The target is a ProQ/FinO domain-containing protein from Enterobacterales.

Target sequence: MHPADAVQTLSTHWPGLFAGDQLRPLAIGVMEQLFADAERRALPLSNKVIRRCLKTLTRTETYLSSLTAGVACYNADGSVESLIPPERERAATAKLAWVRADKLKKQAAKTAATDEKKEH

Starting minibinder sequence: NEEEEEEDEEDEIDWVRDMAEELFAIAKGGSAETIRKAIRYLEKMAENMKNPRAYSILMSYAEKAKKLLEKKQQ

The predicted pose of the binder on its target:
């Protein structure tokens, strides 16, 4: 799933929270809030789809770079839950490094597989 | 079909593990209040899981965070 598709899917139902190229830091526990709200509103959106969209979104470099200490993070209803603490920023920085390394690993594996086919 | 059900389960387990690891990483660096929030979220996620593997993973991380909380409060 492409990050733009994940944002479009979620922004259809939570437009104040998911704003295209301006990703708001999300509260810890926001997924469960989205599950409950989708059920309450009888949205045509399964918990699996919400989870997949959130997974896609929260693994983007844009999102992870937004998790800066002192910046607000948001509940599903668009209200501020809290300010991001330094420990969350540190976790986001570590995750960002992992995402970049995983991307390079996948690219290297693709290149190796392609080179192997060409030699045969 | 069974192949789609296996992919759906693996996708759910991946996401659950990703979230649990992130929450535990935040908890390890955080205050007692931060650890309590992580535990609450992990347990809430587990309550919504129909998959016993997903439930078990989330509760395992919740227990680890509870032990971390106990050490910080001593």

Every structure and every effect on binding described here is a computer prediction, not a measurement.

## Variant 1: L23M

With the starting design as the template, L23M is predicted to leave binding about the same. In the binder's first helix, methionine rests against the target's loop residue I28, as leucine does, so either hydrophobic side chain seems adequate. A salt bridge between binder K37 and target E81 disappears without evident cost. The template is kept.

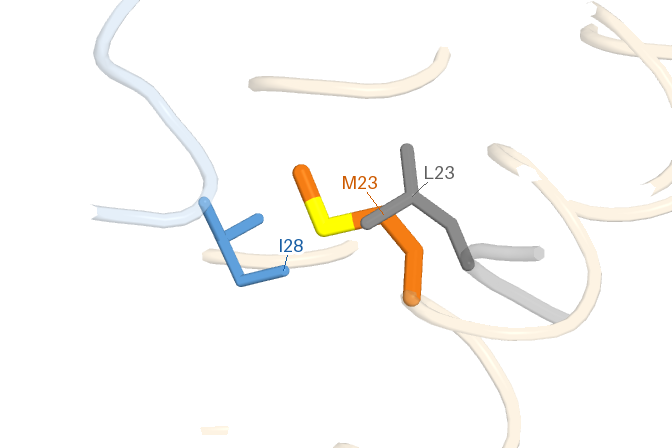
L23M beside target I28, with the old side chain in gray, the new one in orange and target residues in blue. Dashes in these pictures mark polar contacts in a single prediction; the text follows the consensus of the predictions, so the two can differ.

## Variant 2: W15R and Y41I

Together, W15R and Y41I are predicted to impair binding severely. In the template, W15 of the first helix lies against target M31, R51 and K55, while Y41 of the second covers target I28 and G29. The variant has no reliable bound structure. Placing arginine among basic residues is plausibly costly, but two aromatic rings are lost at once, and their contributions cannot be separated.

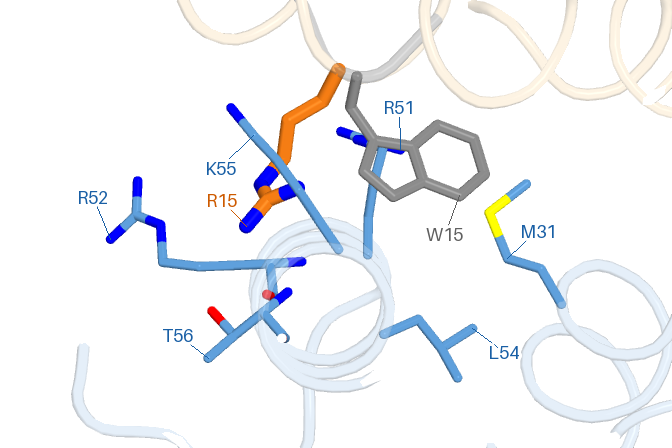
W15R, with the variant overlaid on the template's pose, near target M31, R51, L54 and K55.

## Variant 3: I26G and G30A

The pair I26G and G30A is predicted to impair binding. Binder I26, in the first helix, contacts target I28 and R88, whereas loop residue G30 only grazes target E87. The variant cannot be placed with confidence. Glycine removes a packing side chain and tends to destabilize helices, while alanine may restrict the loop, so either mutation could be responsible.

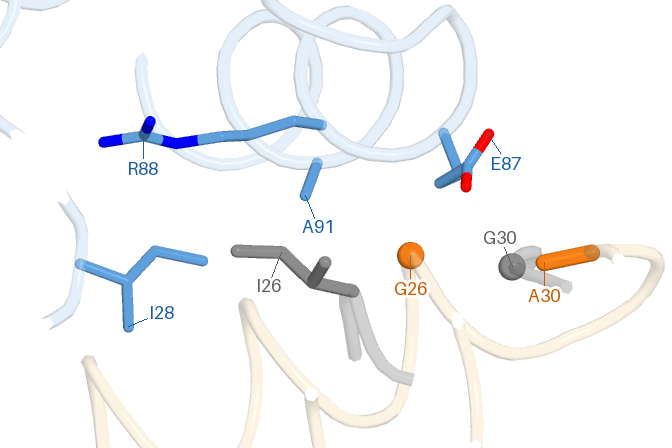
I26G and G30A near target I28, E87, R88 and A91.

## Variant 4: D11L, S31L and K37F

Binding is predicted to weaken with D11L, S31L and K37F. Binder D11 forms salt bridges with R52 and K55 on a target helix, K37 pairs with target E81, and loop residue S31 has no steady partner. How the variant docks is uncertain. The bridge from K37 appears dispensable in variant 1, which casts some suspicion on the loss of D11, although all three new hydrophobic groups could contribute.

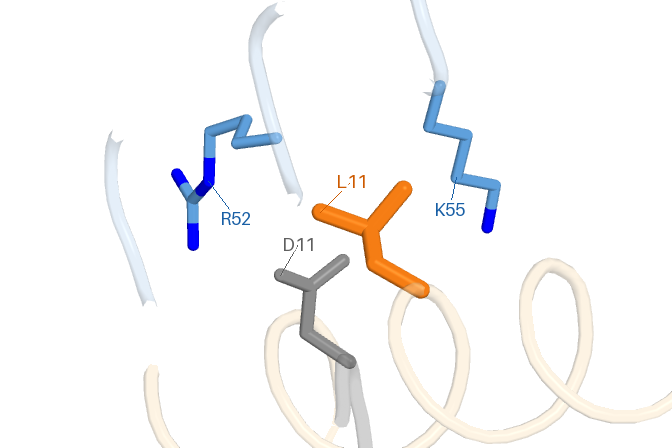
D11L beside target R52 and K55.

## Variant 5: D18E and K44R

D18E and K44R make little predicted difference to binding. Both preserve charge. Glutamate at binder position 18 keeps the salt bridges to target R59 and K95, and arginine at position 44, in the second helix, adds a bridge to target E32, which the lysine already touches. The extra ion pair brings no evident gain, perhaps because surface charges are already well solvated.

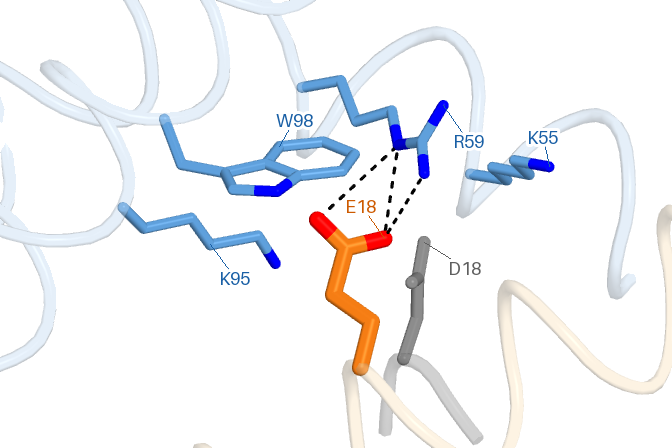
D18E among target K55, R59, K95 and W98.

## Variant 6: I26A and K37T

Combining I26A with K37T is predicted to be roughly neutral for binding. Alanine still reaches target I28 and R88, while threonine gives up the bridge to target E81 and merely brushes I28. Binder A25 now meets target R88, and binder M45 meets target E32. These adjustments may compensate for the smaller side chains, and position 26 apparently does not require bulk.

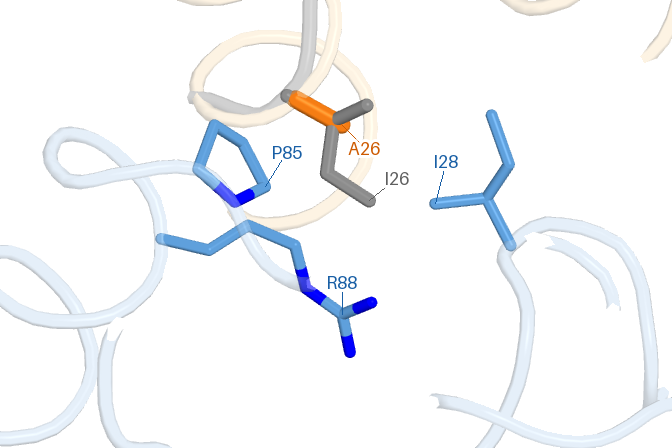
I26A near target I28, P85 and R88, with the old binder overlaid on the new pose.

## Variant 7: D18W

For D18W, the prediction is essentially unchanged binding. Aspartate's salt bridges to target R59 and K95 give way to tryptophan packing against R59, L64, K95 and W98, with a backbone hydrogen bond to K95. The new nonpolar contact may simply offset the lost charge pairing. The starting design remains the template.

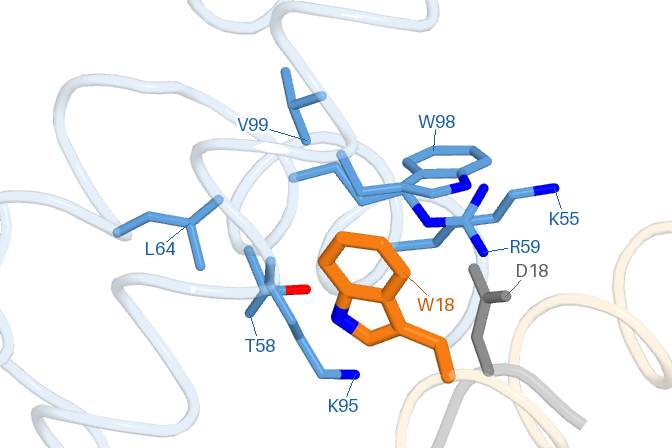
D18W among target R59, L64, K95 and W98.

## Variant 8: I26V and M49Q

I26V with M49Q is predicted to improve binding. Valine keeps the contact with target I28 but loses R88, and glutamine at loop position 49 skims target R51, much as methionine does. The gains lie elsewhere: binder E12 forms a salt bridge with target K55, while binder M19 and M45 settle against target M31 and E32, respectively. A subtle reseating may explain the result, but neither mutation can be credited alone. This variant becomes the template.

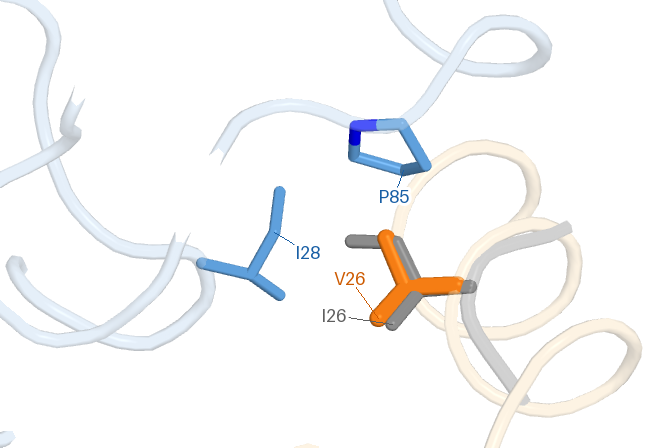
I26V beside target I28 and P85, with the old binder overlaid on the new pose.

## Variant 9: D18E and V26I

Predicted binding holds about level with D18E and V26I. Glutamate bridges to target R59 and lies along K95, where aspartate bridges to K95. Isoleucine adds target P85 and R88 to valine's contact with I28, but binder N48 loses its hydrogen bond to target E32. Gains and losses may cancel, and the template stays.

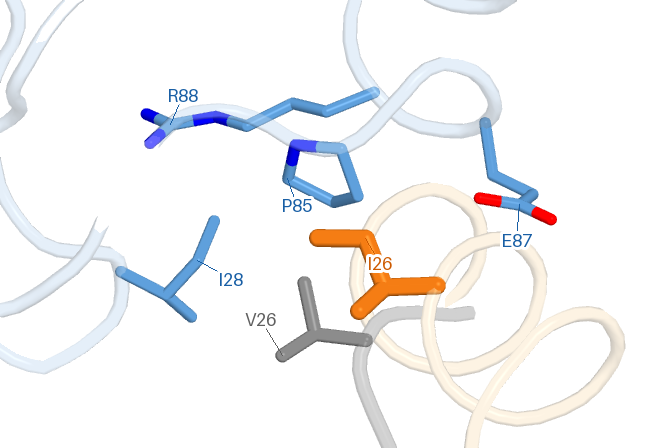
V26I near target I28, P85, E87 and R88.

## Variant 10: D14L, N48Y and E70A

A predicted improvement in binding follows from D14L, N48Y and E70A. Binder D14 scarcely reaches target R59, whereas leucine packs against target W98. In the second helix, tyrosine trades the hydrogen bond from N48 to target E32 for contact with target F35, which binder M45 also touches. Position 70, in the third helix, makes no steady contact in either form. Covering aromatic target surface is a plausible source of the gain, and all three mutations enter the template.

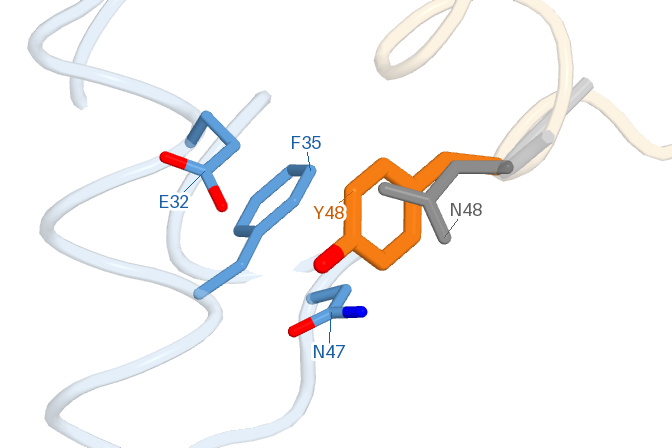
N48Y near target E32, F35 and N47.

## Variant 11: N1S, W15Y and A25G

N1S, W15Y and A25G are predicted to impair binding greatly, and no dependable pose emerges. Binder N1 has no steady partner and A25 only just reaches target E87, but W15 contacts target M31, R51, L54, K55 and R59. Tyrosine may be too small to replace the indole ring, consistent with variant 2, which also lacks W15. Glycine at position 25 could weaken the first helix as well.

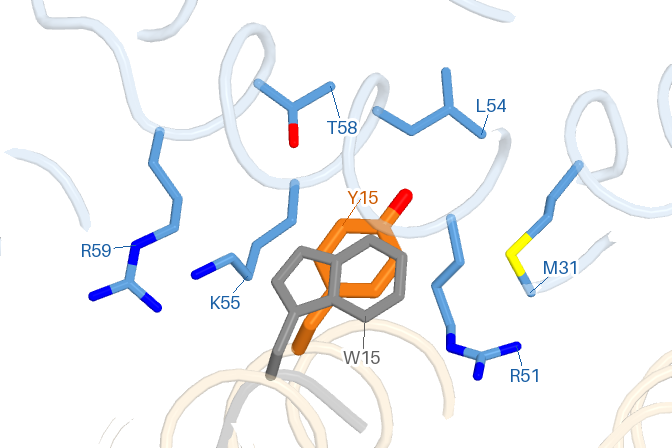
W15Y among target M31, R51, L54, K55, T58 and R59.

## Variant 12: L14R, E22I and G29L

With L14R, E22I and G29L, predicted binding falls sharply. In the template, binder L14 rests on target W98 and G29 lies just within reach of target E87. Binder E22 contacts target I28 and R88 and forms salt bridges with R88 and K95. The variant's placement is unresolved. Removing an acid and adding arginine plausibly suits this basic surface poorly, and leucine may crowd the space around position 29.

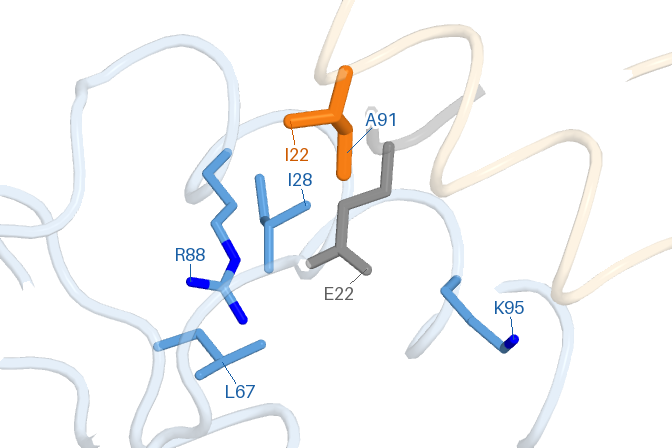
E22I near target I28, R88, A91 and K95.

## Variant 13: L23I and V26R

A large loss of binding is predicted for L23I with V26R. Binder L23 and V26 both lie against target I28, and V26 also touches R88. No trustworthy complex is obtained for the variant. Arginine would put a long, positive side chain beside target R88, at a position that tolerates alanine, valine and isoleucine. The branching of isoleucine close to the backbone could also disturb packing at position 23.

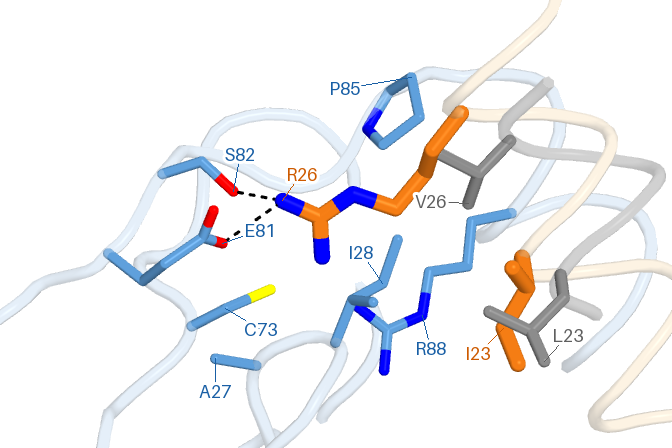
V26R and L23I near target I28, E81, P85 and R88.

## Variant 14: Y41K

On its own, Y41K is predicted to improve binding. Tyrosine lies over target I28 and G29. Lysine keeps contact with I28, donates a hydrogen bond to its backbone and forms a salt bridge with target E81, so both its hydrocarbon stem and its charged tip seem useful.

The pose also shifts. Binder E4 and D8 gain salt bridges to target R52 and K48, respectively, while binder L14 leaves target W98 and binder W15 leaves target R51 and K55. The benefit belongs to this one mutation, but it may arise partly from the new seating. Y41K joins the template.

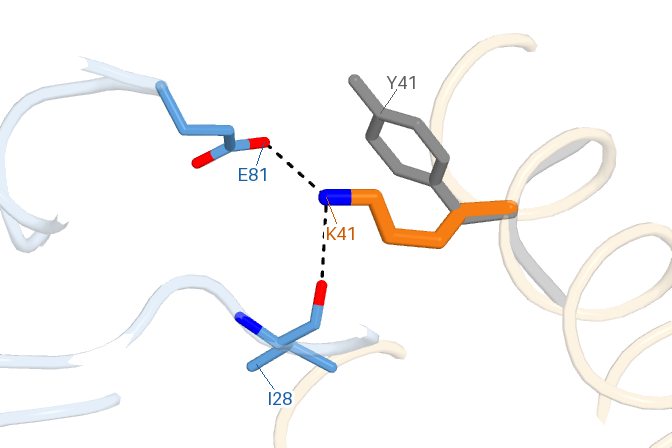
Y41K beside target I28 and E81, with the old binder overlaid on the new pose.

## Variant 15: E12L

E12L is predicted to have little effect on binding. Glutamate in the binder's first helix both packs against target R51 and forms a salt bridge with it, and leucine retains only the packing. Contact with the arginine's side chain therefore seems sufficient, even without an opposing charge. The template keeps E12.

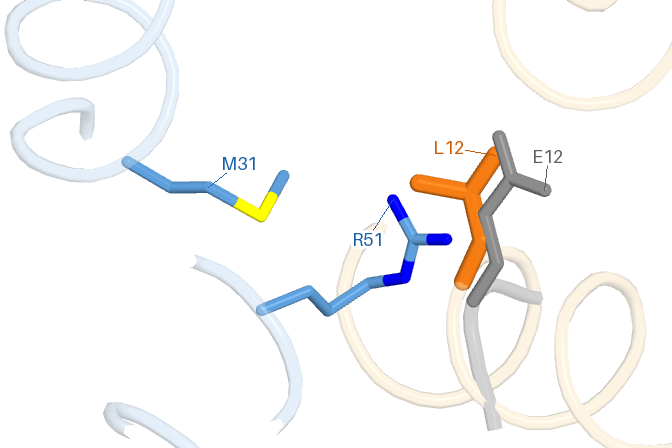
E12L beside target M31 and R51.

## Variant 16: E12K and V26R

Introducing E12K and V26R is predicted to impair binding drastically, leaving the docking uncertain. Binder E12 pairs with target R51, and V26 now rests on target P85. Lysine could turn attraction to R51 into repulsion, a harsher change than the neutral leucine of variant 15. V26R also accompanies the large loss in variant 13, which makes it suspect, though it is never tested alone.

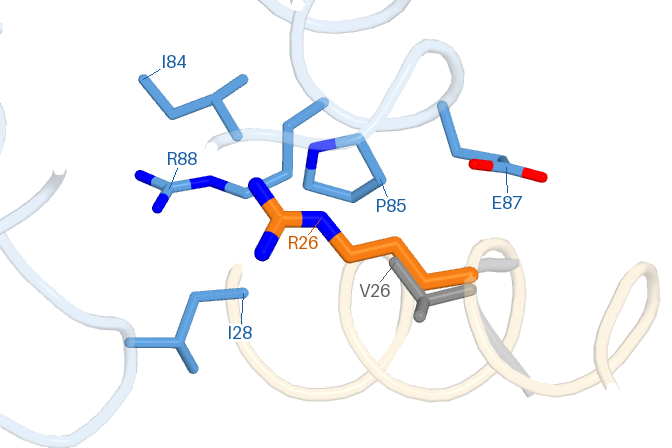
V26R, with the variant overlaid on the template's pose, near target I28, P85, E87 and R88.

## Variant 17: W15E, E22L and A25M

The combination of W15E, E22L and A25M is predicted to impair binding. Glutamate at position 15 gains a salt bridge to target R59 but gives up tryptophan's packing on M31, L54 and T58. Leucine at position 22 touches target I28, E87 and R88, replacing glutamate's bridges to R88 and K95 and its contact with A91.

Methionine at position 25 makes less contact with target E87 than alanine does, and binder D8 stops packing against target K48. The new interactions apparently cannot make up for those lost.

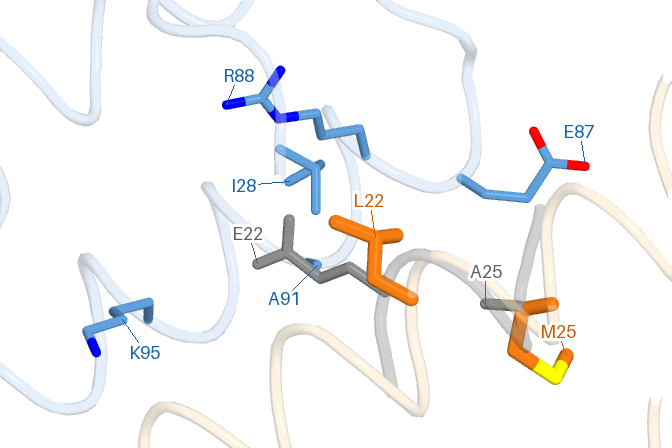
E22L and A25M near target I28, E87, R88, A91 and K95.

## Variant 18: M45A and Y48F

Much weaker binding is predicted for M45A with Y48F, and the variant finds no well-defined position on the target. In the second helix, M45 spans target I28, G29 and E32, while Y48 lies against target E32 and A36. Phenylalanine removes only a hydroxyl group, whereas alanine removes most of a side chain, so a gap at position 45 is the likelier explanation.

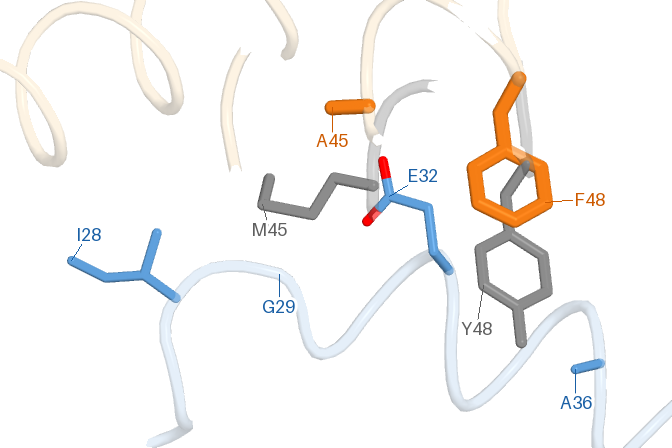
Y48F and M45A near target I28, G29, E32 and A36.

## Variant 19: V26I and Y48F

V26I paired with Y48F is predicted to improve binding. Isoleucine keeps valine's contact with target P85 and adds R88, and phenylalanine covers target E32 and A36 just as tyrosine does. The extra packing may help, although V26I gives no net gain in variant 9, with a different template and partner mutation. The tolerance of F48 here points further to M45A as the problem in variant 18. Both mutations are carried forward.

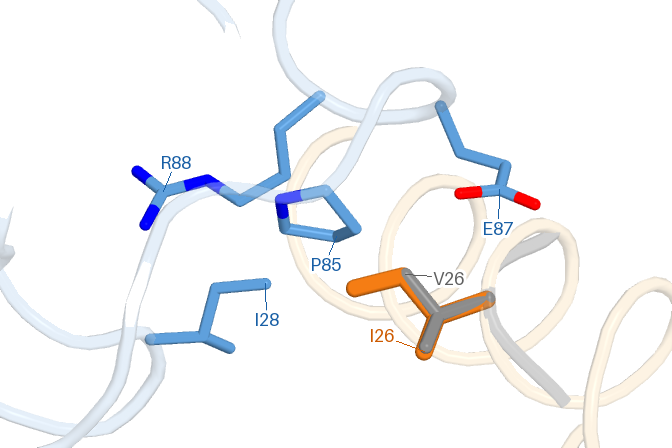
V26I near target I28, P85, E87 and R88.

## What the predictions favor

Variant 19 is the best design overall, with a confidently modelled interface and far better predicted binding than the start. It carries D14L, Y41K, N48F, M49Q and E70A, with position 26 restored to isoleucine.

Final sequence: NEEEEEEDEEDEILWVRDMAEELFAIAKGGSAETIRKAIRKLEKMAEFQKNPRAYSILMSYAEKAKKLLAKKQQ

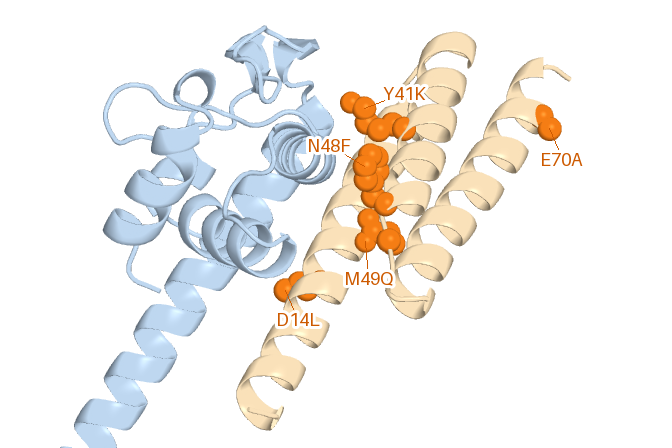
The final complex, with the target in pale blue, the binder in pale orange and side chains that differ from the start as orange spheres.

The predictions favor an acidic first helix facing the target's basic residues. Binder E4 and D8 pair with target R52, D8 also with K48, D11 with K55, and E12 with R51. Further along, binder D18 and E22 engage target K95, and E22 also reaches R88. Not every acid is essential, since leucine is tolerated at position 12 and tryptophan at 18.

The favored packing uses tryptophan at binder position 15 against target M31, L54 and T58, with hydrophobic M19, L23 and M45 around target I28. Position 26 suits a small or medium aliphatic residue near target P85 and R88, and position 48 suits an aromatic ring over target E32 and A36. Lysine at position 41, reaching target E81 and the I28 backbone, is the only gain traced to a single mutation.

The predictions argue against replacing W15, truncating M45, removing the acid at 11 or 22, introducing glycine at 25 or 26, and placing positive charges at 12, 14, 15 or 26. These cautions all rest on variants with several mutations, so each is an inference.